Nanobody variants against a Paracoccaceae DUF4174 protein

The starting design is a 124-residue nanobody that the model cannot place with any certainty on its target, a DUF4174 domain-containing protein from Paracoccaceae. Every structure and binding outcome described here is computed, and none is measured.

Target sequence: MVVFGDSPEDPNFLRQMELLARDLPALELRDVVLVTDTDPEARGEWRTRLRPRGFSLVLMDKDLRPVIRKPLPWEVREIVAAIDKFPLRRQEILERNPAGR

Starting nanobody: EVQLVESGGGVVQPGGSLRLSCAASGFTGTPPFMYWYRQAAGIERELIASITLRGYTNYVDSVKGRFTISRDNSENTMYLQMNSLRAEDTGLYYCAALIAIGATSSRRIYKLYWGQGTLVTVSS

Residues are numbered sequentially along each chain, with no antibody numbering scheme. All mutations are in the nanobody, and each variant is built on and compared with the baseline, the best design so far.

With p.Leu112Glu in CDR3, the predicted effect is negative. A hydrophobic side chain becomes a charged one, but neither design docks reliably, so there are no trustworthy contacts to explain the loss. The starting design remains the baseline.

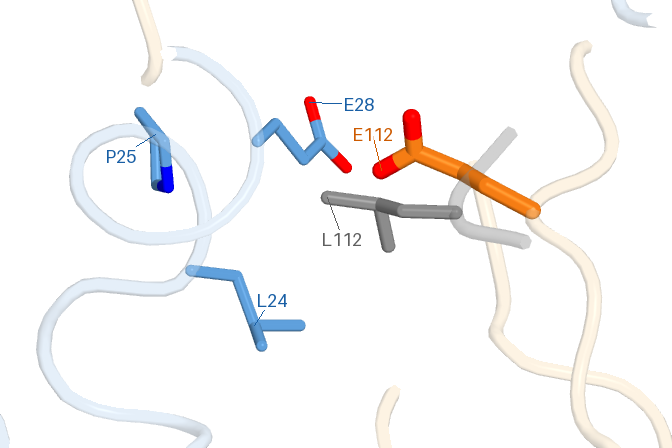
The p.Leu112Glu site, with the old side chain in gray, the new one in orange, and target Leu24, Pro25 and Glu28 in blue. Throughout, dashed lines are the polar contacts of just the one model drawn; the text follows the consensus of the predictions, so the two can differ.

In CDR2, p.Asn58Lys leaves predicted binding about the same. The lysine rests against target Glu18, though no salt bridge appears between the opposite charges. Asn58 stays.

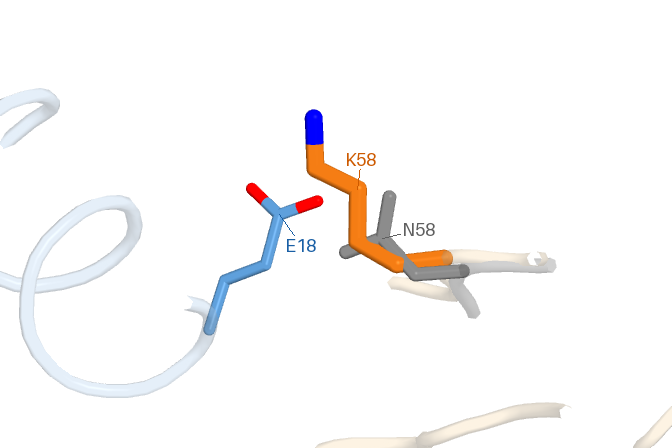
The p.Asn58Lys mutation with target Glu18.

Combining p.Ile109Arg, p.Tyr110Gln and p.Leu112Asp is predicted to diminish binding. This stretch of CDR3 becomes much more polar, and the placement is as uncertain as before. The loss cannot be assigned to any one mutation, and all three are dropped.

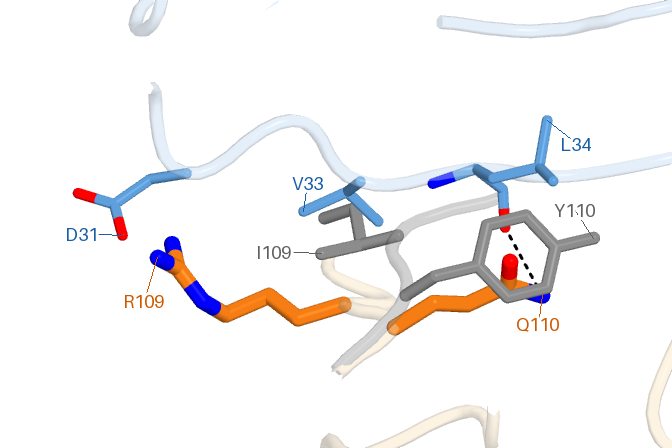
The p.Ile109Arg and p.Tyr110Gln mutations with target Asp31, Val33 and Leu34, the old binder superimposed on the new pose.

The mutation p.Tyr110Leu gives a large predicted gain. Where the tyrosine design had no settled position, Leu110 makes a main-chain hydrogen bond with target Leu34 and also packs against it. Leu34 lies in a strand, so CDR3 appears to pair with it much as neighboring strands do in a sheet. The smaller leucine may make that arrangement easier to reach in this background. This variant becomes the baseline.

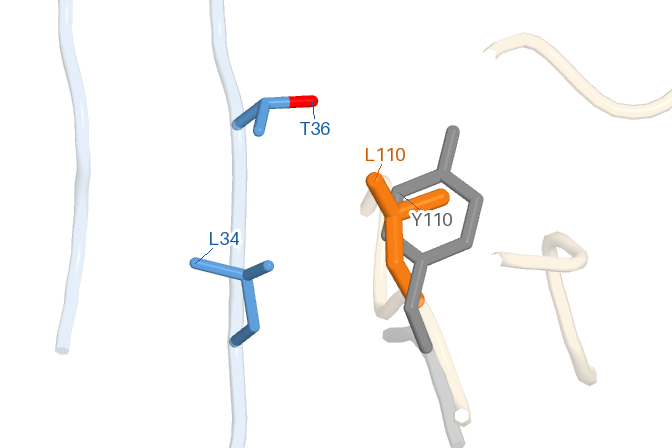
The p.Tyr110Leu mutation with target Leu34 and Thr36.

Next door, p.Ile109Glu makes little difference to the prediction. The isoleucine only grazes target Val33, Leu34 and Val35, whereas the glutamate lies against both valines, presumably through its methylene groups. The closer contact brings no clear benefit alone, and the baseline is unchanged.

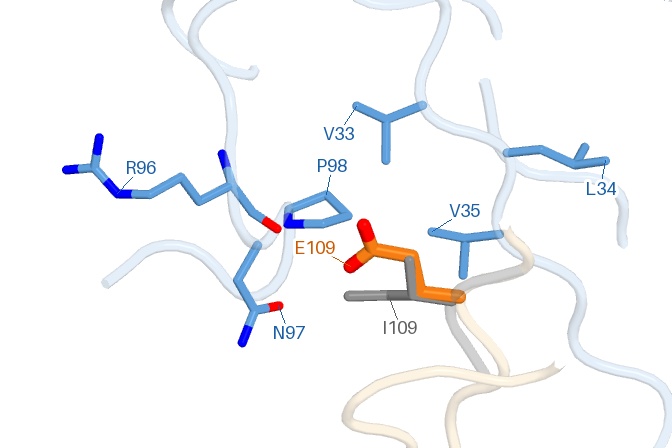
The p.Ile109Glu mutation with target Val33, Leu34, Val35, Arg96, Asn97 and Pro98.

When p.Pro32Asp, p.Tyr56Arg and p.Ile109Glu come together, the modelled interface improves. Position 32 in CDR1 has no lasting contact with the target before or after. In CDR2, Tyr56 touches target Glu9 and Leu14, while Arg56 keeps only Leu14. Glu109 again lies on target Val33 and Val35. Since it was neutral alone, the gain probably involves one or both of the other mutations, but the contacts do not show how. All three are carried forward.

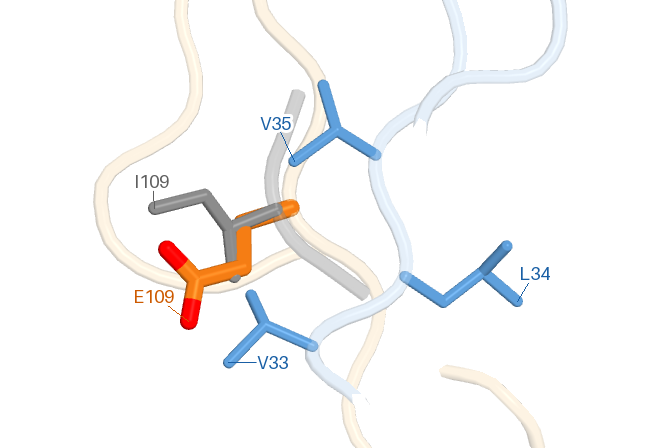
The p.Ile109Glu mutation with target Val33, Leu34 and Val35.

With p.Phe33Met in CDR1, the nanobody is much less likely to bind, by the model. Phe33 sits against Phe13 and Met17 on a target helix, whereas methionine only brushes Met17. A flexible chain may fit less well than the ring in this particular baseline, although the contacts alone do not establish why the penalty is so large. Phe33 is retained.

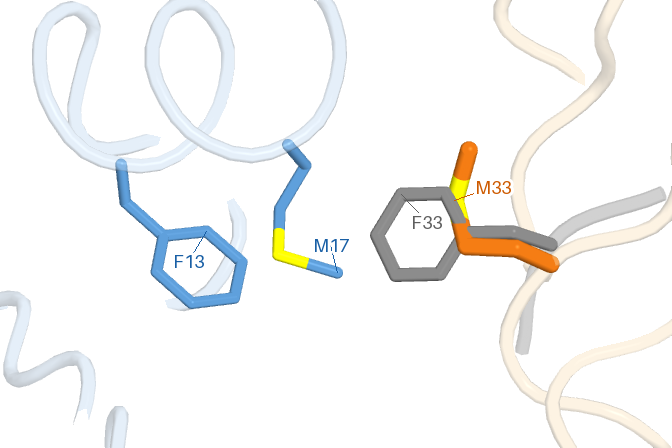
The p.Phe33Met mutation with target Phe13 and Met17.

Back in CDR3, p.Leu110Val brings a predicted loss. Valine preserves the main-chain bond and packing with target Leu34 but no longer reaches Thr36. Elsewhere, nanobody Leu112 loses target Glu28, and nanobody Arg54 gains contact with target Glu9. A shorter side chain that branches next to the backbone may sit less comfortably here. Leu110 stays.

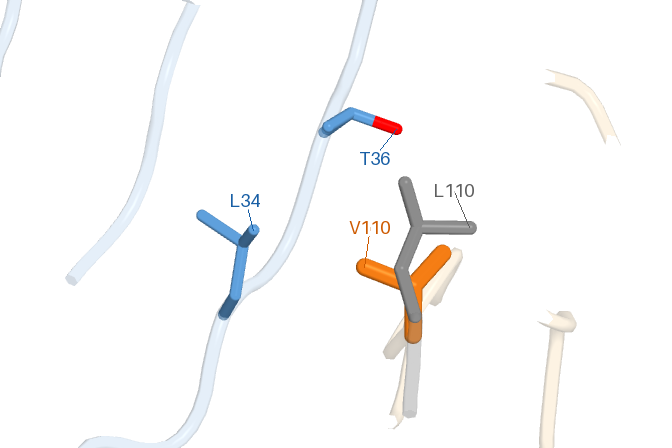
The p.Leu110Val mutation with target Leu34 and Thr36.

The predicted effect of p.Arg107Lys, also in CDR3, is neutral. Arg107 forms a salt bridge with target Glu45 and leans on Trp46, while lysine has only glancing contact with these and Val35. Nanobody Tyr37 and Arg54 pick up target Leu24 and Glu9, respectively. Either those contacts compensate or the salt bridge is worth little. The baseline stands.

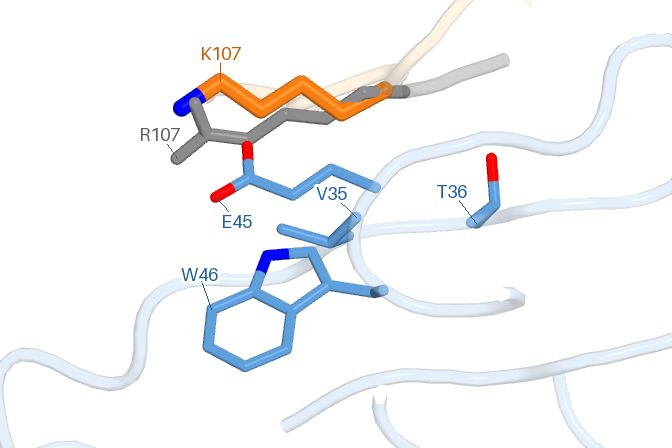
The p.Arg107Lys mutation with target Val35, Thr36, Glu45 and Trp46.

With p.Tyr35Ala in CDR1, the modelled interface deteriorates sharply. The tyrosine covers target Ala21 and Leu24, and alanine holds no steady contact at all. Nanobody Phe33 also loses target Phe13. Framework Tyr37 gains packing on target Leu24 and Pro25 and a hydrogen bond to the Leu24 backbone, but this apparently cannot replace a ring over that hydrophobic patch. The mutation is discarded.

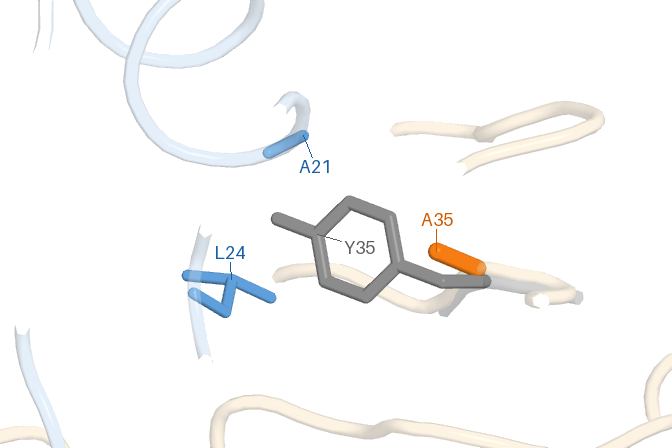
The p.Tyr35Ala mutation with target Ala21 and Leu24.

The mutation p.Arg107Ser is predicted to boost binding. Serine gives up the salt bridge to target Glu45 but hydrogen bonds to target Asp37 through both its backbone and its side chain. It also bonds to the backbone of target Trp46 while still packing against that residue. Nanobody Ser106 gains a bond to the backbone of target Gly44, although nanobody Leu110 loses its packing on target Leu34. A small polar residue probably lets the loop settle close enough to form this network. Ser107 joins the baseline.

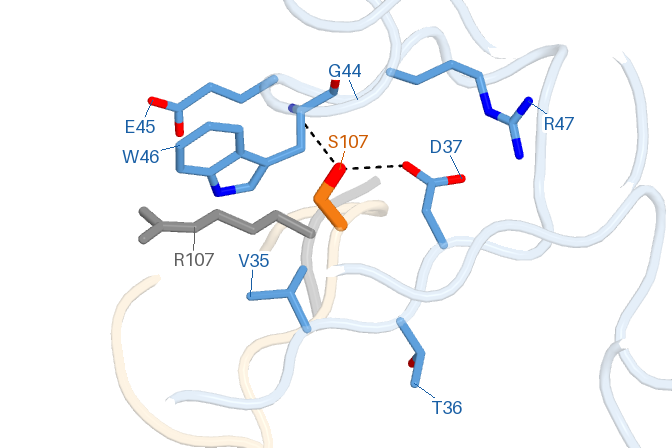
The p.Arg107Ser mutation with target Val35 to Asp37 and Gly44 to Arg47.

On this baseline, p.Phe33Glu leaves the prediction essentially level. Glutamate keeps contact with target Met17 and loses Phe13, while nanobody Tyr37 and Leu110 gain packing on target Pro25 and Leu34, respectively. So the ring is dispensable here, despite the methionine result. The new CDR3 hydrogen bonds may make the interface more forgiving, but side chain and background both differ between those tests. Phe33 remains.

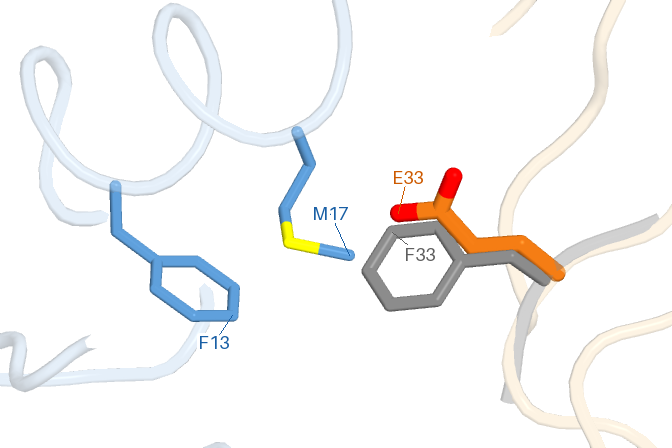
The p.Phe33Glu mutation with target Phe13 and Met17.

Together, p.Arg56Asn, p.Arg108Trp and p.Leu110Ile produce a large predicted loss. Asn56 only skims target Glu9 and Leu14, where arginine packed against the leucine. Trp108 and Ile110 keep the main-chain bonds to target Thr36 and Leu34, respectively, and Ile110 adds packing on Leu34, but nanobody Ser107 loses its bond to the backbone of target Trp46. Isoleucine branches as valine does, which is suggestive, yet any of the three could be responsible. None is kept.

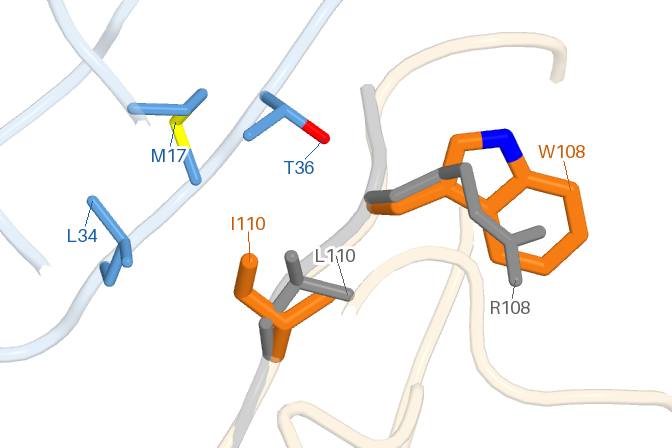
The p.Arg108Trp and p.Leu110Ile mutations with target Met17, Leu34 and Thr36.

A variant carrying p.Phe33Tyr, p.Ser107Asn and p.Leu110Tyr is about as likely to bind as the baseline, by the model. Tyr33 touches target Met17 but not Phe13. Asn107 hydrogen bonds to target Asp37 and the backbones of Glu45 and Trp46, filling much of the serine's role. Tyr110 keeps the main-chain bond and packs against target Leu34 and Thr36. Nanobody Tyr37 gains contacts with target Leu24 and Pro25, while nanobody Leu98 loses target Leu34. Tyrosine can evidently fit at 110 in this company, so its earlier disadvantage seems to depend on context. The baseline does not change.

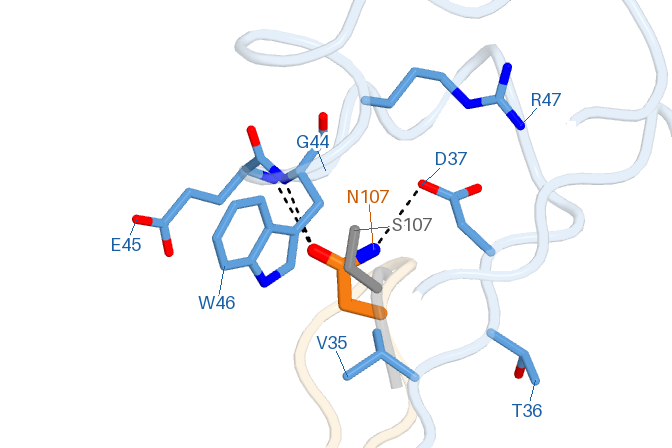
The p.Ser107Asn mutation with target Val35 to Asp37 and Gly44 to Arg47.

Predicted binding holds steady with p.Glu109Met. Methionine lies on target Val33 and Val35 as glutamate does, and nanobody Leu110 regains packing on target Leu34. The charge at 109 therefore seems to matter little. Glu109 is retained.

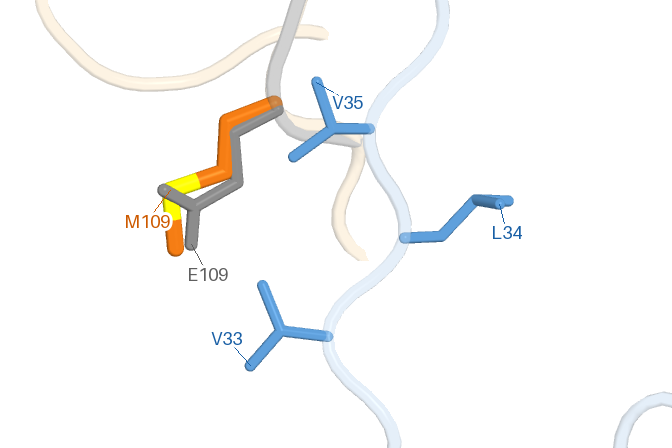
The p.Glu109Met mutation with target Val33, Leu34 and Val35.

For p.Tyr35Arg, the predicted effect is strongly negative. With the tyrosine gone from target Ala21 and Leu24, the model no longer finds a dependable placement. Arginine has ample length, so this and the alanine result suggest that the patch favors a broad, uncharged side chain. Tyr35 stays.

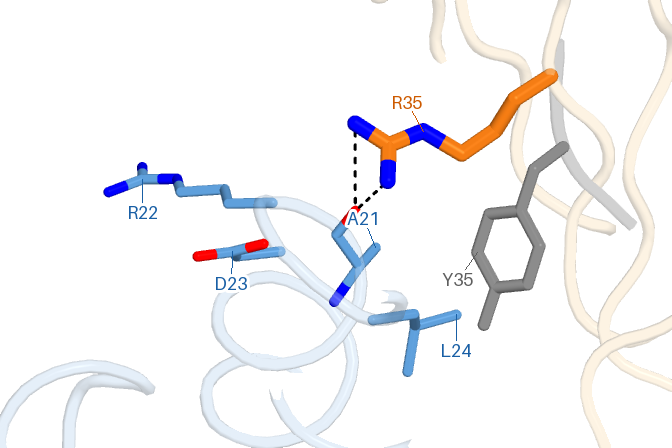
The p.Tyr35Arg mutation with target Ala21, Arg22, Asp23 and Leu24.

The combination of p.Tyr35Phe, p.Arg54Asn and p.Ser105Arg yields no clear predicted gain or loss. Phe35 covers target Ala21 and Leu24 as tyrosine does, suggesting that the ring matters more than the hydroxyl. In CDR2, Asn54 replaces a salt bridge to target Glu9 with a hydrogen bond. Position 105 in CDR3 makes no persistent contact either way, and nanobody Leu110 again picks up packing on target Leu34. Offsetting effects cannot be excluded, and the variant is not carried forward.

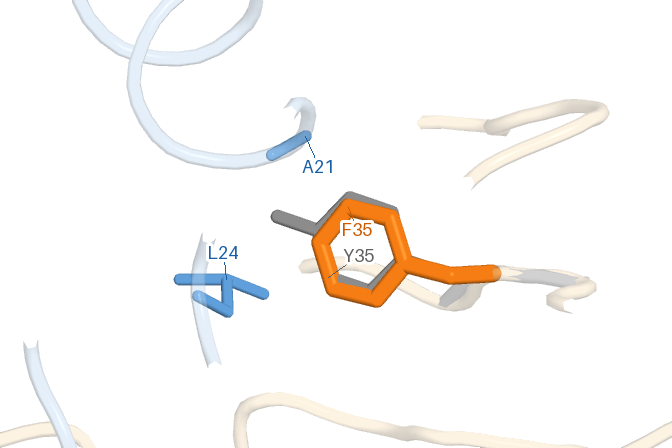
The p.Tyr35Phe mutation with target Ala21 and Leu24.

With p.Leu110Gln, predicted binding is much the same. Glutamine keeps the main-chain bond to target Leu34, packs against it and hydrogen bonds to target Thr36. Nanobody Arg56 gains a salt bridge to target Glu9, and nanobody Ser107 a bond to the backbone of target Glu45. These polar contacts may only repay the cost of shedding water. Leu110 is kept.

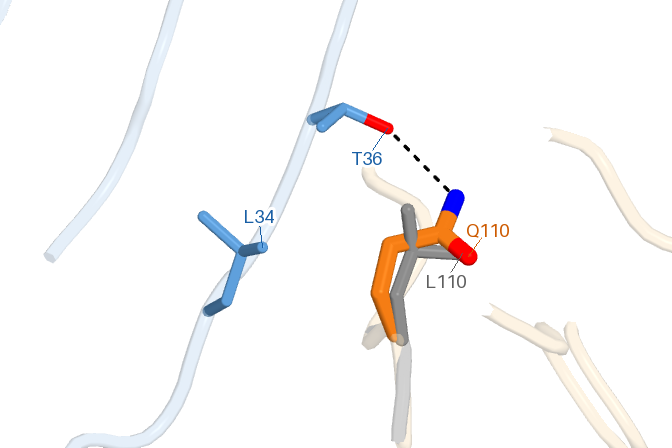
The p.Leu110Gln mutation with target Leu34 and Thr36.

The best design overall carries p.Pro32Asp, p.Tyr56Arg, p.Arg107Ser, p.Ile109Glu and p.Tyr110Leu. It has a confidently modelled interface and is predicted to be far more likely to bind than the starting design.

Final nanobody: EVQLVESGGGVVQPGGSLRLSCAASGFTGTPDFMYWYRQAAGIERELIASITLRGRTNYVDSVKGRFTISRDNSENTMYLQMNSLRAEDTGLYYCAALIAIGATSSSRELKLYWGQGTLVTVSS

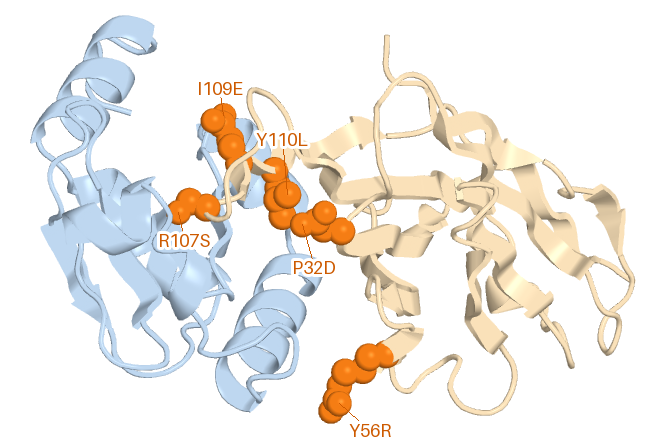
The whole final complex, with the target in pale blue, the nanobody in pale orange and the side chains that differ from the start as orange spheres.

For this target, the predictions favor a CDR3 that runs along the target strand, with main-chain bonds from nanobody positions 108 and 110 to target Thr36 and Leu34. Leucine or glutamine suits 110, tyrosine depends on its surroundings, and glutamate, methionine or isoleucine is tolerated at 109. At 107 they favor a small hydrogen-bonding residue, best shown by serine, that engages target Asp37 and the Trp46 backbone.

On the target helices, the clearest predicted preference is an aromatic ring at nanobody position 35, over target Ala21 and Leu24. Phenylalanine is the safest choice at 33, against target Phe13 and Met17, though it is not always required. CDR2 adds Arg54, Arg56 and Asn58 against target Glu9, Leu14 and Glu18, respectively, and nanobody Leu112 meets target Leu24 and Glu28. Framework Tyr37, Leu47 and Trp114 also touch this helical face, but their importance is untested.

The predictions argue against alanine or arginine at nanobody position 35, methionine at 33, and valine or possibly isoleucine at 110. They also disfavor an acidic residue at 112, perhaps because it would face target Glu28.